# Mutating a nanobody against a DUF2141 domain-containing protein

The target, a DUF2141 domain-containing protein from Pseudomonadota: MAVNRPLLIAALSTPLLFAPPATHAADLTLDFQGKGLKGSRILLALYATPDTFMNVERAVAKRLIPAEGNAATVTLQNLTPGRYAVSSFADINGNQTLDTGLLGIPTEPYGFSRDARGRFGPPDFEAAVFDLPPQGAIQTIHLR

The starting nanobody, numbered sequentially along its chain: EVQLVESGGGLVQAGGSLRLSCVASGIDISFYPMAWYRQPPGNERDWVATIRRSHTDYADSVKGRFTVSRDNAKNTLYLQMNSLEPEDTATYYCWDNWHFIWGQGTLVTVSS

Here is the predicted structure of the unmutated complex.
């Protein structure tokens, strides 16, 4: 006795998972410290990889921020969590730009994340690199 | 005193090649990020290429046609420019990204 059943084809659709976009909301607070910064502006750049380190045209972020007394602070918002390095230079005479403006002689104060310093010129990326977790981070950088 | 002196510019036909040189004095360029920029007539300076240690990078408009290199023994930065186009006409500048020093520039004119 053959029973004809209509075959119900249940299409198993995977529910569309609304994964949040990769978190681009991690905040990085940079706290610059140094003697004689008043009246200057801090030129900073943020780098994500060794290959792009100190190539300002490939920086993830660039800022020119005013110093207040012996300090300056800025928060870079909406960063992807990951590894970063920061370079910074104090523009004491106020004639630098983020593009290719002219800075003074290399005796002006500078600093890198992790307070890294090279023997000659910039440190390696690995010396300056830090983790930015999803909850954010603070990097204190001494300019000298 | 740190100085950067560019040379090798001139007039060249479209499709031609030139090699620019930037001779440095007062520093050892092997320690510092170095770059080439160009300023077309009446325009802003545009980034061309950067070299730091063994890492190189290029603006999209020149990638595959231009090569940045250096000879540390001669303290000289180079820009090899191939397949030149009229749009490459500019004054080319050497840039020291650590000391923030420009060279005087060398003019490249590419004729059709």
């Amino acid at each position: 006795m053959a029973v004809n059943r209509p075959l119900l084809i249940a299409a198993l659709s995977t529910p569309l998972l609304f994964a949040p976009p990769a978190t681009h909301a991690a905040d990085l607070t940079l706290d610059f410290q140094g003697k004689g910064l008043k009246g200057s502006r801090i030129l900073l750049a943020l780098y994500a990889t060794p290959d792009t380190f100190m190539n300002v045209e490939r920086a993830v972020a660039k800022r020119l921020i005013p110093a207040e007394g012996n300090a300056a602070t800025v928060t870079l918002q909406n960063l992807t969590p990951g590894r970063y390095a920061v370079s910074s230079f104090a523009d004491i005479n106020g004639n630098q730009t983020l593009d290719t403006g002219l800075l003074g002689i290399p005796t002006e104060p500078y600093g890198f994340s992790r307070d890294a310093r090279g023997r000659f010129g910039p440190p390696d990326f690995e010396a300056a690199v830090f983790d930015l977790p999803p909850q954010g981070a603070i990097q204190t950088i001494h300019l000298r | 005193e740190v100085q950067l002196v560019e040379s090798g510019g001139g007039l060249v036909q479209a499709g031609g090649s030139l090699r620019l040189s930037c001779v440095a004095s007062g520093i050892d360029i092997s320690f510092y990020p170095m770059a080439w920029y160009r300023q077309p007539p009446g325009n802003e300076r545009d980034w061309v290429a950067t070299i730091r240690r063994s890492h190189t990078d290029y603006a999209d408009s020149v990638k595959g046609r231009f090569t940045v290199s250096r000879d540390n023994a001669k303290n000289t930065l180079y820009l090899q420019m191939n397949s030149l186009e009229p749009e490459d006409t500019a004054t080319y500048y050497c840039w020291d990204n650590w000391h923030f020093i420009w060279g005087q520039g060398t003019l490249v004119t590419v004729s059709s």

All structures and binding effects here are model predictions, and experiments might show something different.

## Mutant 1

F31->N in CDR1 replaced a ring lying against target F120, while W98->F in CDR3 shrank one nestled among target M54, F89, Y110, F112, G121 and P122. Computed binding fell sharply from that of the starting design, which remained the baseline. No reliable pose emerged, and neither mutation could be blamed separately.

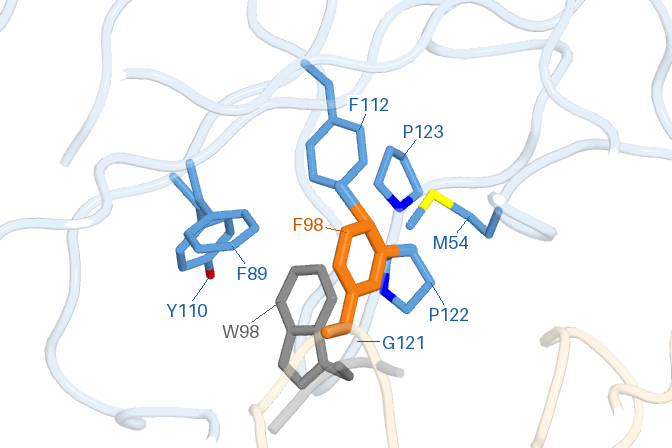
W98->F, with the old side chain gray, the new one orange, and target residues including M54, F89 and Y110 blue. Here and below, any dashes link polar atoms that lie close in one sampled model; the text follows the consensus of the predictions, so the two can differ.

## Mutant 2

Y32->W enlarged a CDR1 residue touching target G121, and T50->S trimmed a CDR2 residue hydrogen-bonded to target N55. The mutant ranked far lower. Its placement was too uncertain for contacts to explain why.

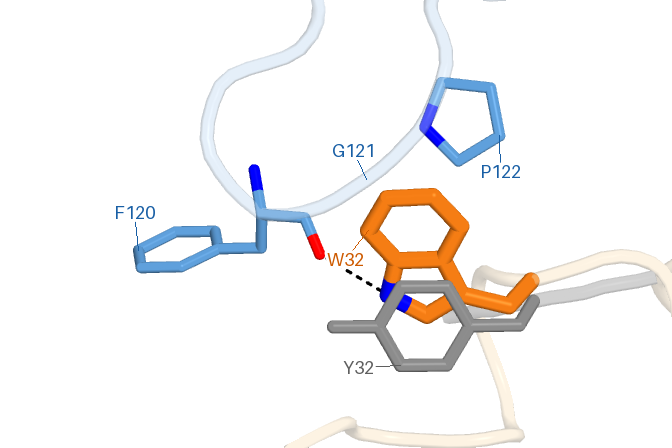
Y32->W beside target F120, G121 and P122.

## Mutant 3

D28->P altered a CDR1 residue with no lasting target contact, and N97->Q lengthened a CDR3 amide hydrogen-bonded to the backbone of target M54. Computed binding went up, and both mutations entered the baseline.

Q97 kept that bond, added one to the backbone of target V56 and rested against that valine, as binder W95 now did too. The extra methylene plausibly extended the amide's reach, although proline may also have helped by stiffening CDR1.

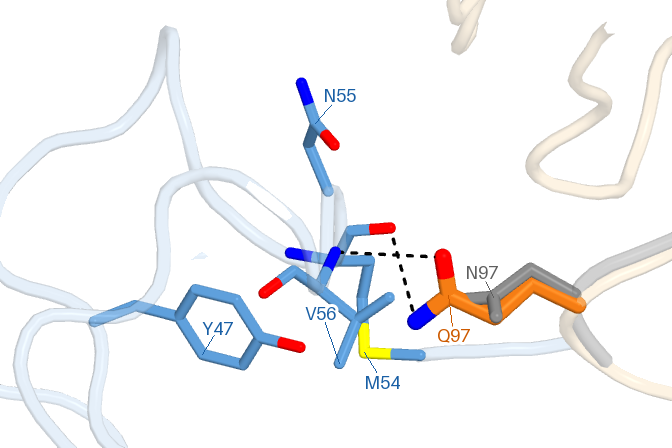
N97->Q with target Y47, M54, N55 and V56.

## Mutant 4

Y32->S removed the ring beside target G121, and T50->R put a long, charged side chain where threonine met target N55. This pair ranked far below the baseline. S32 made no persistent contact, R50 still touched N55, and the nanobody shifted, with its Q97 losing hold of target V56. Either the missing ring or arginine's bulk could have displaced it.

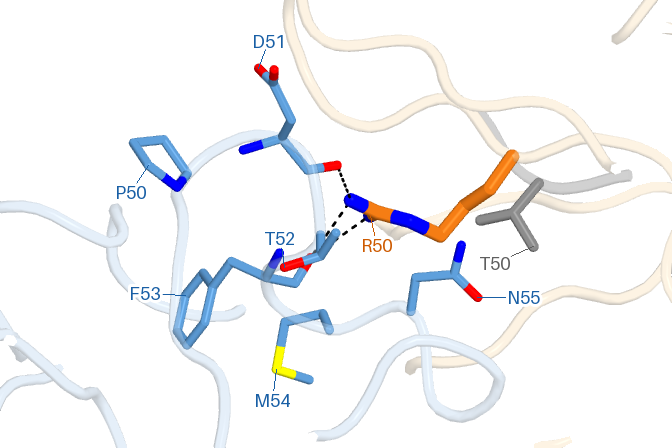
T50->R alongside target P50 through N55.

## Mutant 5

F31->N and F100->P replaced the CDR1 ring against target F120 and the CDR3 ring against target F89, L103 and G104. Computed binding dropped steeply. There was no dependable pose to inspect, but losing hydrophobic surface in both loops was a plausible cause.

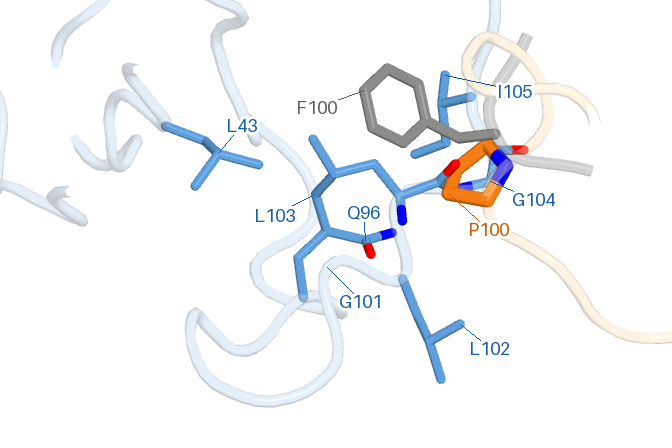
F100->P, laid onto the baseline pose, near target L43, Q96, L103 and G104.

## Mutant 6

F100->R alone exchanged the ring contacting target F89, L103 and G104 for a positive side chain. It ranked much lower. R100 hydrogen-bonded to target Q96 and lay along G104, I105 and P106, while binder W95 lost its packing and Q97 its hydrogen bond with target V56. A polar bond apparently could not replace the ring's hydrophobic contacts.

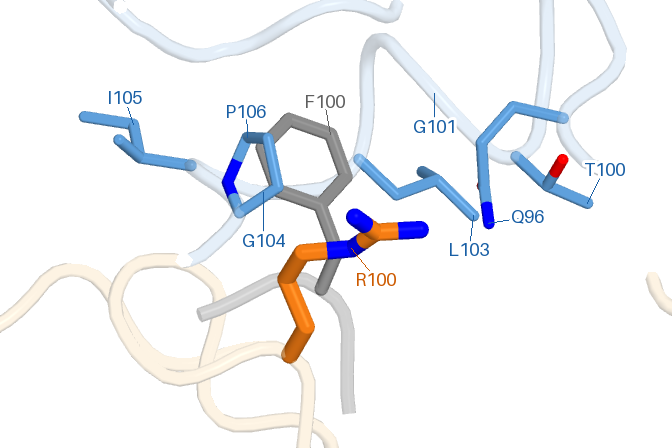
F100->R with target Q96, G104, I105 and P106.

## Mutant 7

In CDR3, H99->I changed a residue touching target P106, and F100->W enlarged the ring against target F89, L103 and G104. Computed binding went far down.

I99 met target L98 and T100, forming a main-chain hydrogen bond with L98, and W100 touched target L43, V56 and F89. However, binder Y37 stopped packing against target E57, binder Y58 lost its backbone bond to target R58, and binder W98 left target F89. The local gains seemed to come at the expense of the wider fit.

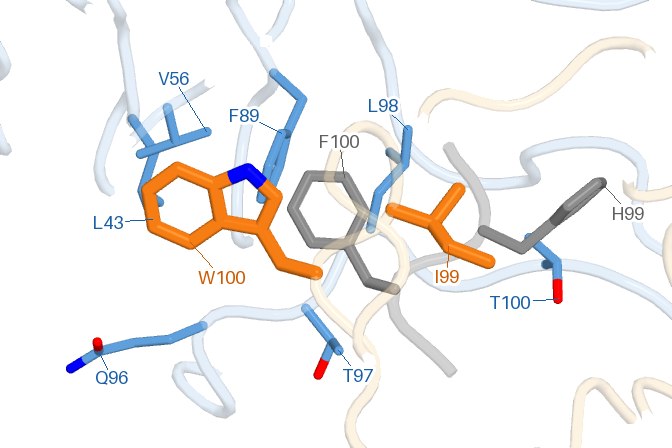
H99->I and F100->W among target L43, V56, F89, L98 and T100.

## Mutant 8

F100->W again enlarged the ring beside target F89, L103 and G104, now with I101->M at a CDR3 position lacking stable target contact. The result ranked lower. W100 moved to target L43, Q96 and T97, and M101 stayed unengaged. Although binder W98 and H99 gained contacts, the indole may have been too large for phenylalanine's place; it was never tested alone.

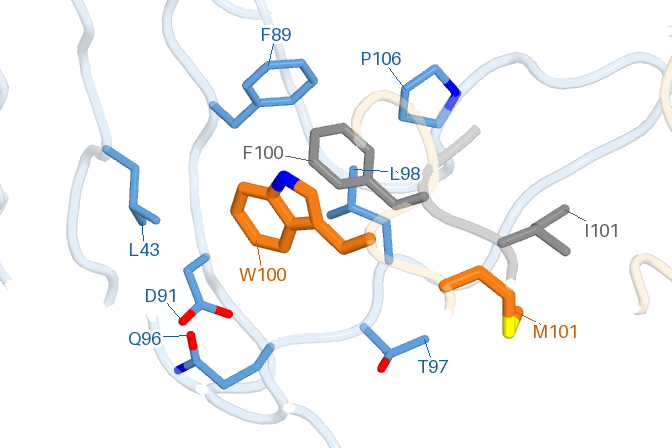
F100->W and I101->M with target L43, F89, Q96 and T97.

## Mutant 9

H55->R replaced a CDR2 histidine that touched and hydrogen-bonded to D51, in a target helix. Computed binding went down. R55 formed a salt bridge with D51 and also touched target P50, so contacts alone did not explain the decline. Desolvating and ordering a flexible arginine may have cost more than the bridge returned.

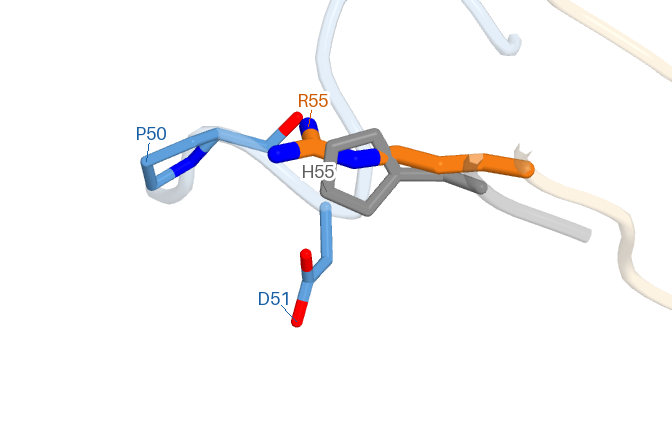
H55->R next to target P50 and D51.

## Mutant 10

F31->G stripped away the side chain against target F120, and R53->A removed CDR2's salt bridge to target D124. The mutant fell far down the ranking and could not be placed reliably. Either loss might have been responsible, as might glycine's flexibility.

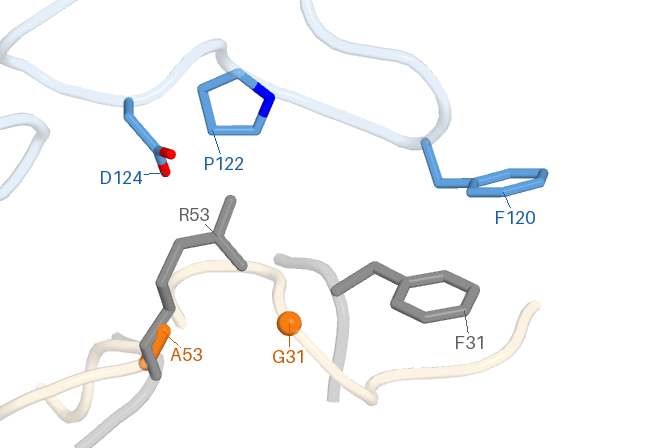
F31->G and R53->A, overlaid on the baseline pose, with target F120, P122 and D124.

## Mutant 11

Y32->R swapped out the CDR1 ring resting on target G121. A large drop in computed binding followed. R32 hydrogen-bonded to the backbone of target F120, while binder F100 lost target L103. Glycine leaves its backbone exposed, and tyrosine's ring probably fitted that surface better.

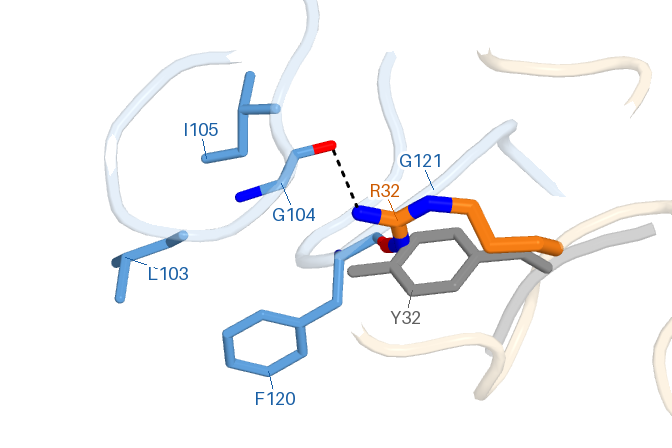
Y32->R near target L103, F120 and G121.

## Mutant 12

W98->Y put a phenol in place of the indole surrounded by target M54, F89, Y110, F112, G121 and P122. It ranked lower. Y98 retained only F112, G121 and P122, although binder Q97 gained a hydrogen bond to target Y47. The hydroxyl may have kept the ring from settling into this largely nonpolar pocket.

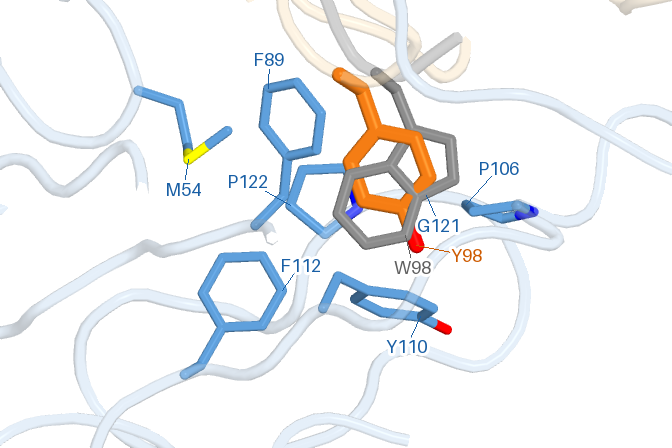
W98->Y among target F89, Y110, F112, G121 and P122.

## Mutant 13

T50->Y and H99->F changed residues touching target N55 and P106, respectively. Computed binding was essentially unchanged, and the baseline was kept. Y50 hydrogen-bonded to the backbone of target F53 and contacted M54 and N55, while F99 stayed on P106. Losses elsewhere perhaps offset these gains: binder Q97's bond to target V56, and binder F100's contact with target L103.

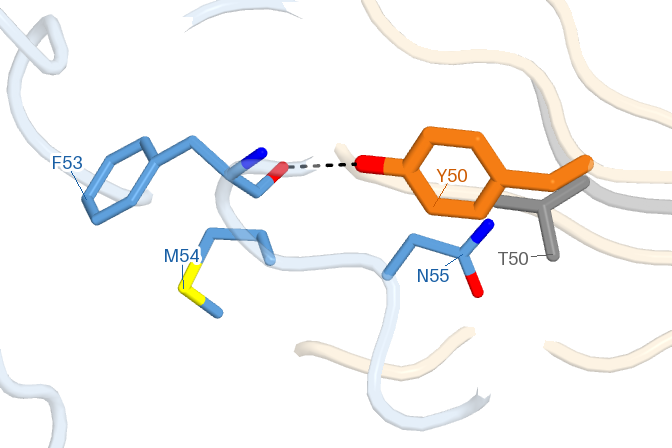
T50->Y beside target F53, M54 and N55.

## Mutant 14

P33->F enlarged a CDR1 residue tucked against target M54 and P122, and D57->W replaced CDR2's salt-bridge partner for target R58. The combination ranked far lower, with no trustworthy pose. Crowding and the missing charge pair were both possible causes.

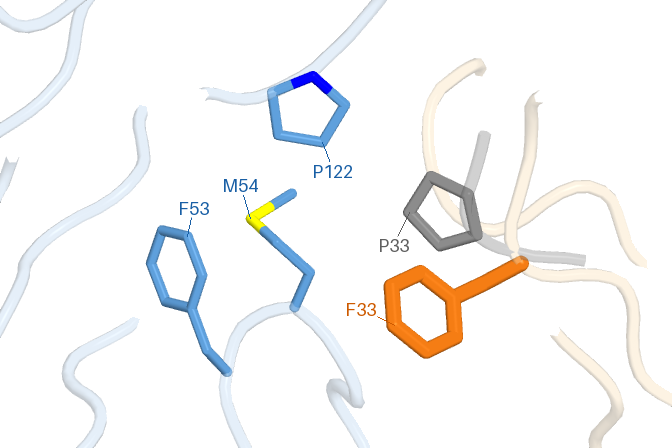
P33->F with target F53, M54 and P122.

## Mutant 15

W98->V put a small, branched side chain where tryptophan spanned target M54, F89, Y110, F112, G121 and P122. Computed binding plunged. V98 reached only Y110, the nanobody changed position, and its F100 left target L103. Valine was nonpolar but probably too small to fill the pocket.

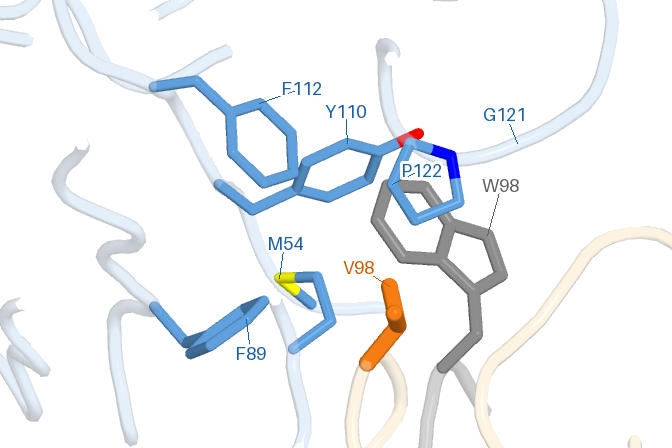
W98->V amid target M54, F89, Y110 and F112.

## Mutant 16

W98->F, this time alone, replaced the indole contacting target M54, F89, Y110, F112, G121 and P122. The mutant ranked higher and became the baseline.

F98 kept all those partners except M54. Binder Q97 gained a hydrogen bond to target Y47, and binder F100 traded target L103 for L43. Since the Y47 bond also appeared with W98->Y, the likelier advantage was a compact ring without a hydroxyl. In hindsight, suspicion for mutant 1 fell on F31->N, although that baseline differed.

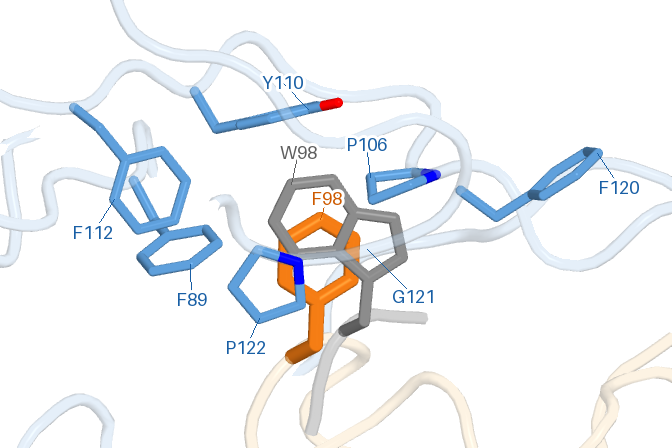
W98->F with target F89, Y110, F112, G121 and P122.

## Mutant 17

F31->Y added a hydroxyl to the CDR1 ring against target F120. It ranked about level with the baseline and was not adopted. Y31 preserved the contact, suggesting that the ring mattered and the hydroxyl added little.

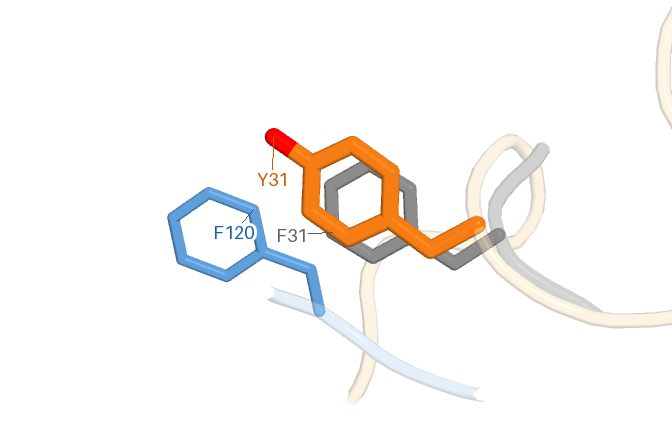
F31->Y beside target F120.

## What the predictions favored

The best design, mutant 16, carried D28->P, N97->Q and W98->F and ranked far higher than the start.

Its sequence: EVQLVESGGGLVQAGGSLRLSCVASGIPISFYPMAWYRQPPGNERDWVATIRRSHTDYADSVKGRFTVSRDNAKNTLYLQMNSLEPEDTATYYCWDQFHFIWGQGTLVTVSS

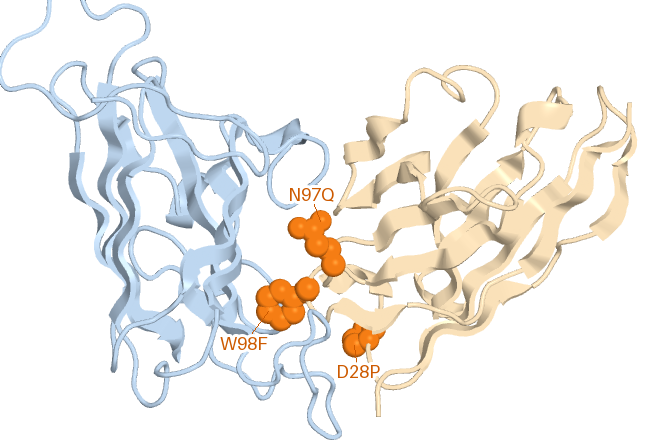
The final complex, with the target pale blue, the nanobody pale orange, and side chains differing from the start as orange spheres.

In CDR3, the predictions favored F98 in the pocket between the target's aromatic strand residues and its G121–P122 loop, with F100 against target L43 and F89. Q97, introduced together with P28, supplied an amide that reached target Y47 and the backbone of M54 and V56.

In CDR1, they favored phenylalanine or tyrosine at 31 against target F120, tyrosine at 32, and the original proline at 33. CDR2 retained H55 against target D51, along with salt bridges from R53 and D57 to target D124 and R58, although positions 33, 53 and 57 were only changed in double mutants. Framework Y37 and W47, never mutated, contacted target E57.

The changes to avoid, by computed binding, were arginine at binder positions 32, 55 or 100, valine or tyrosine at 98, and probably tryptophan at 100 or loss of the ring at 31. Well-fitted rings generally counted for more than a new hydrogen bond or salt bridge gained at their expense.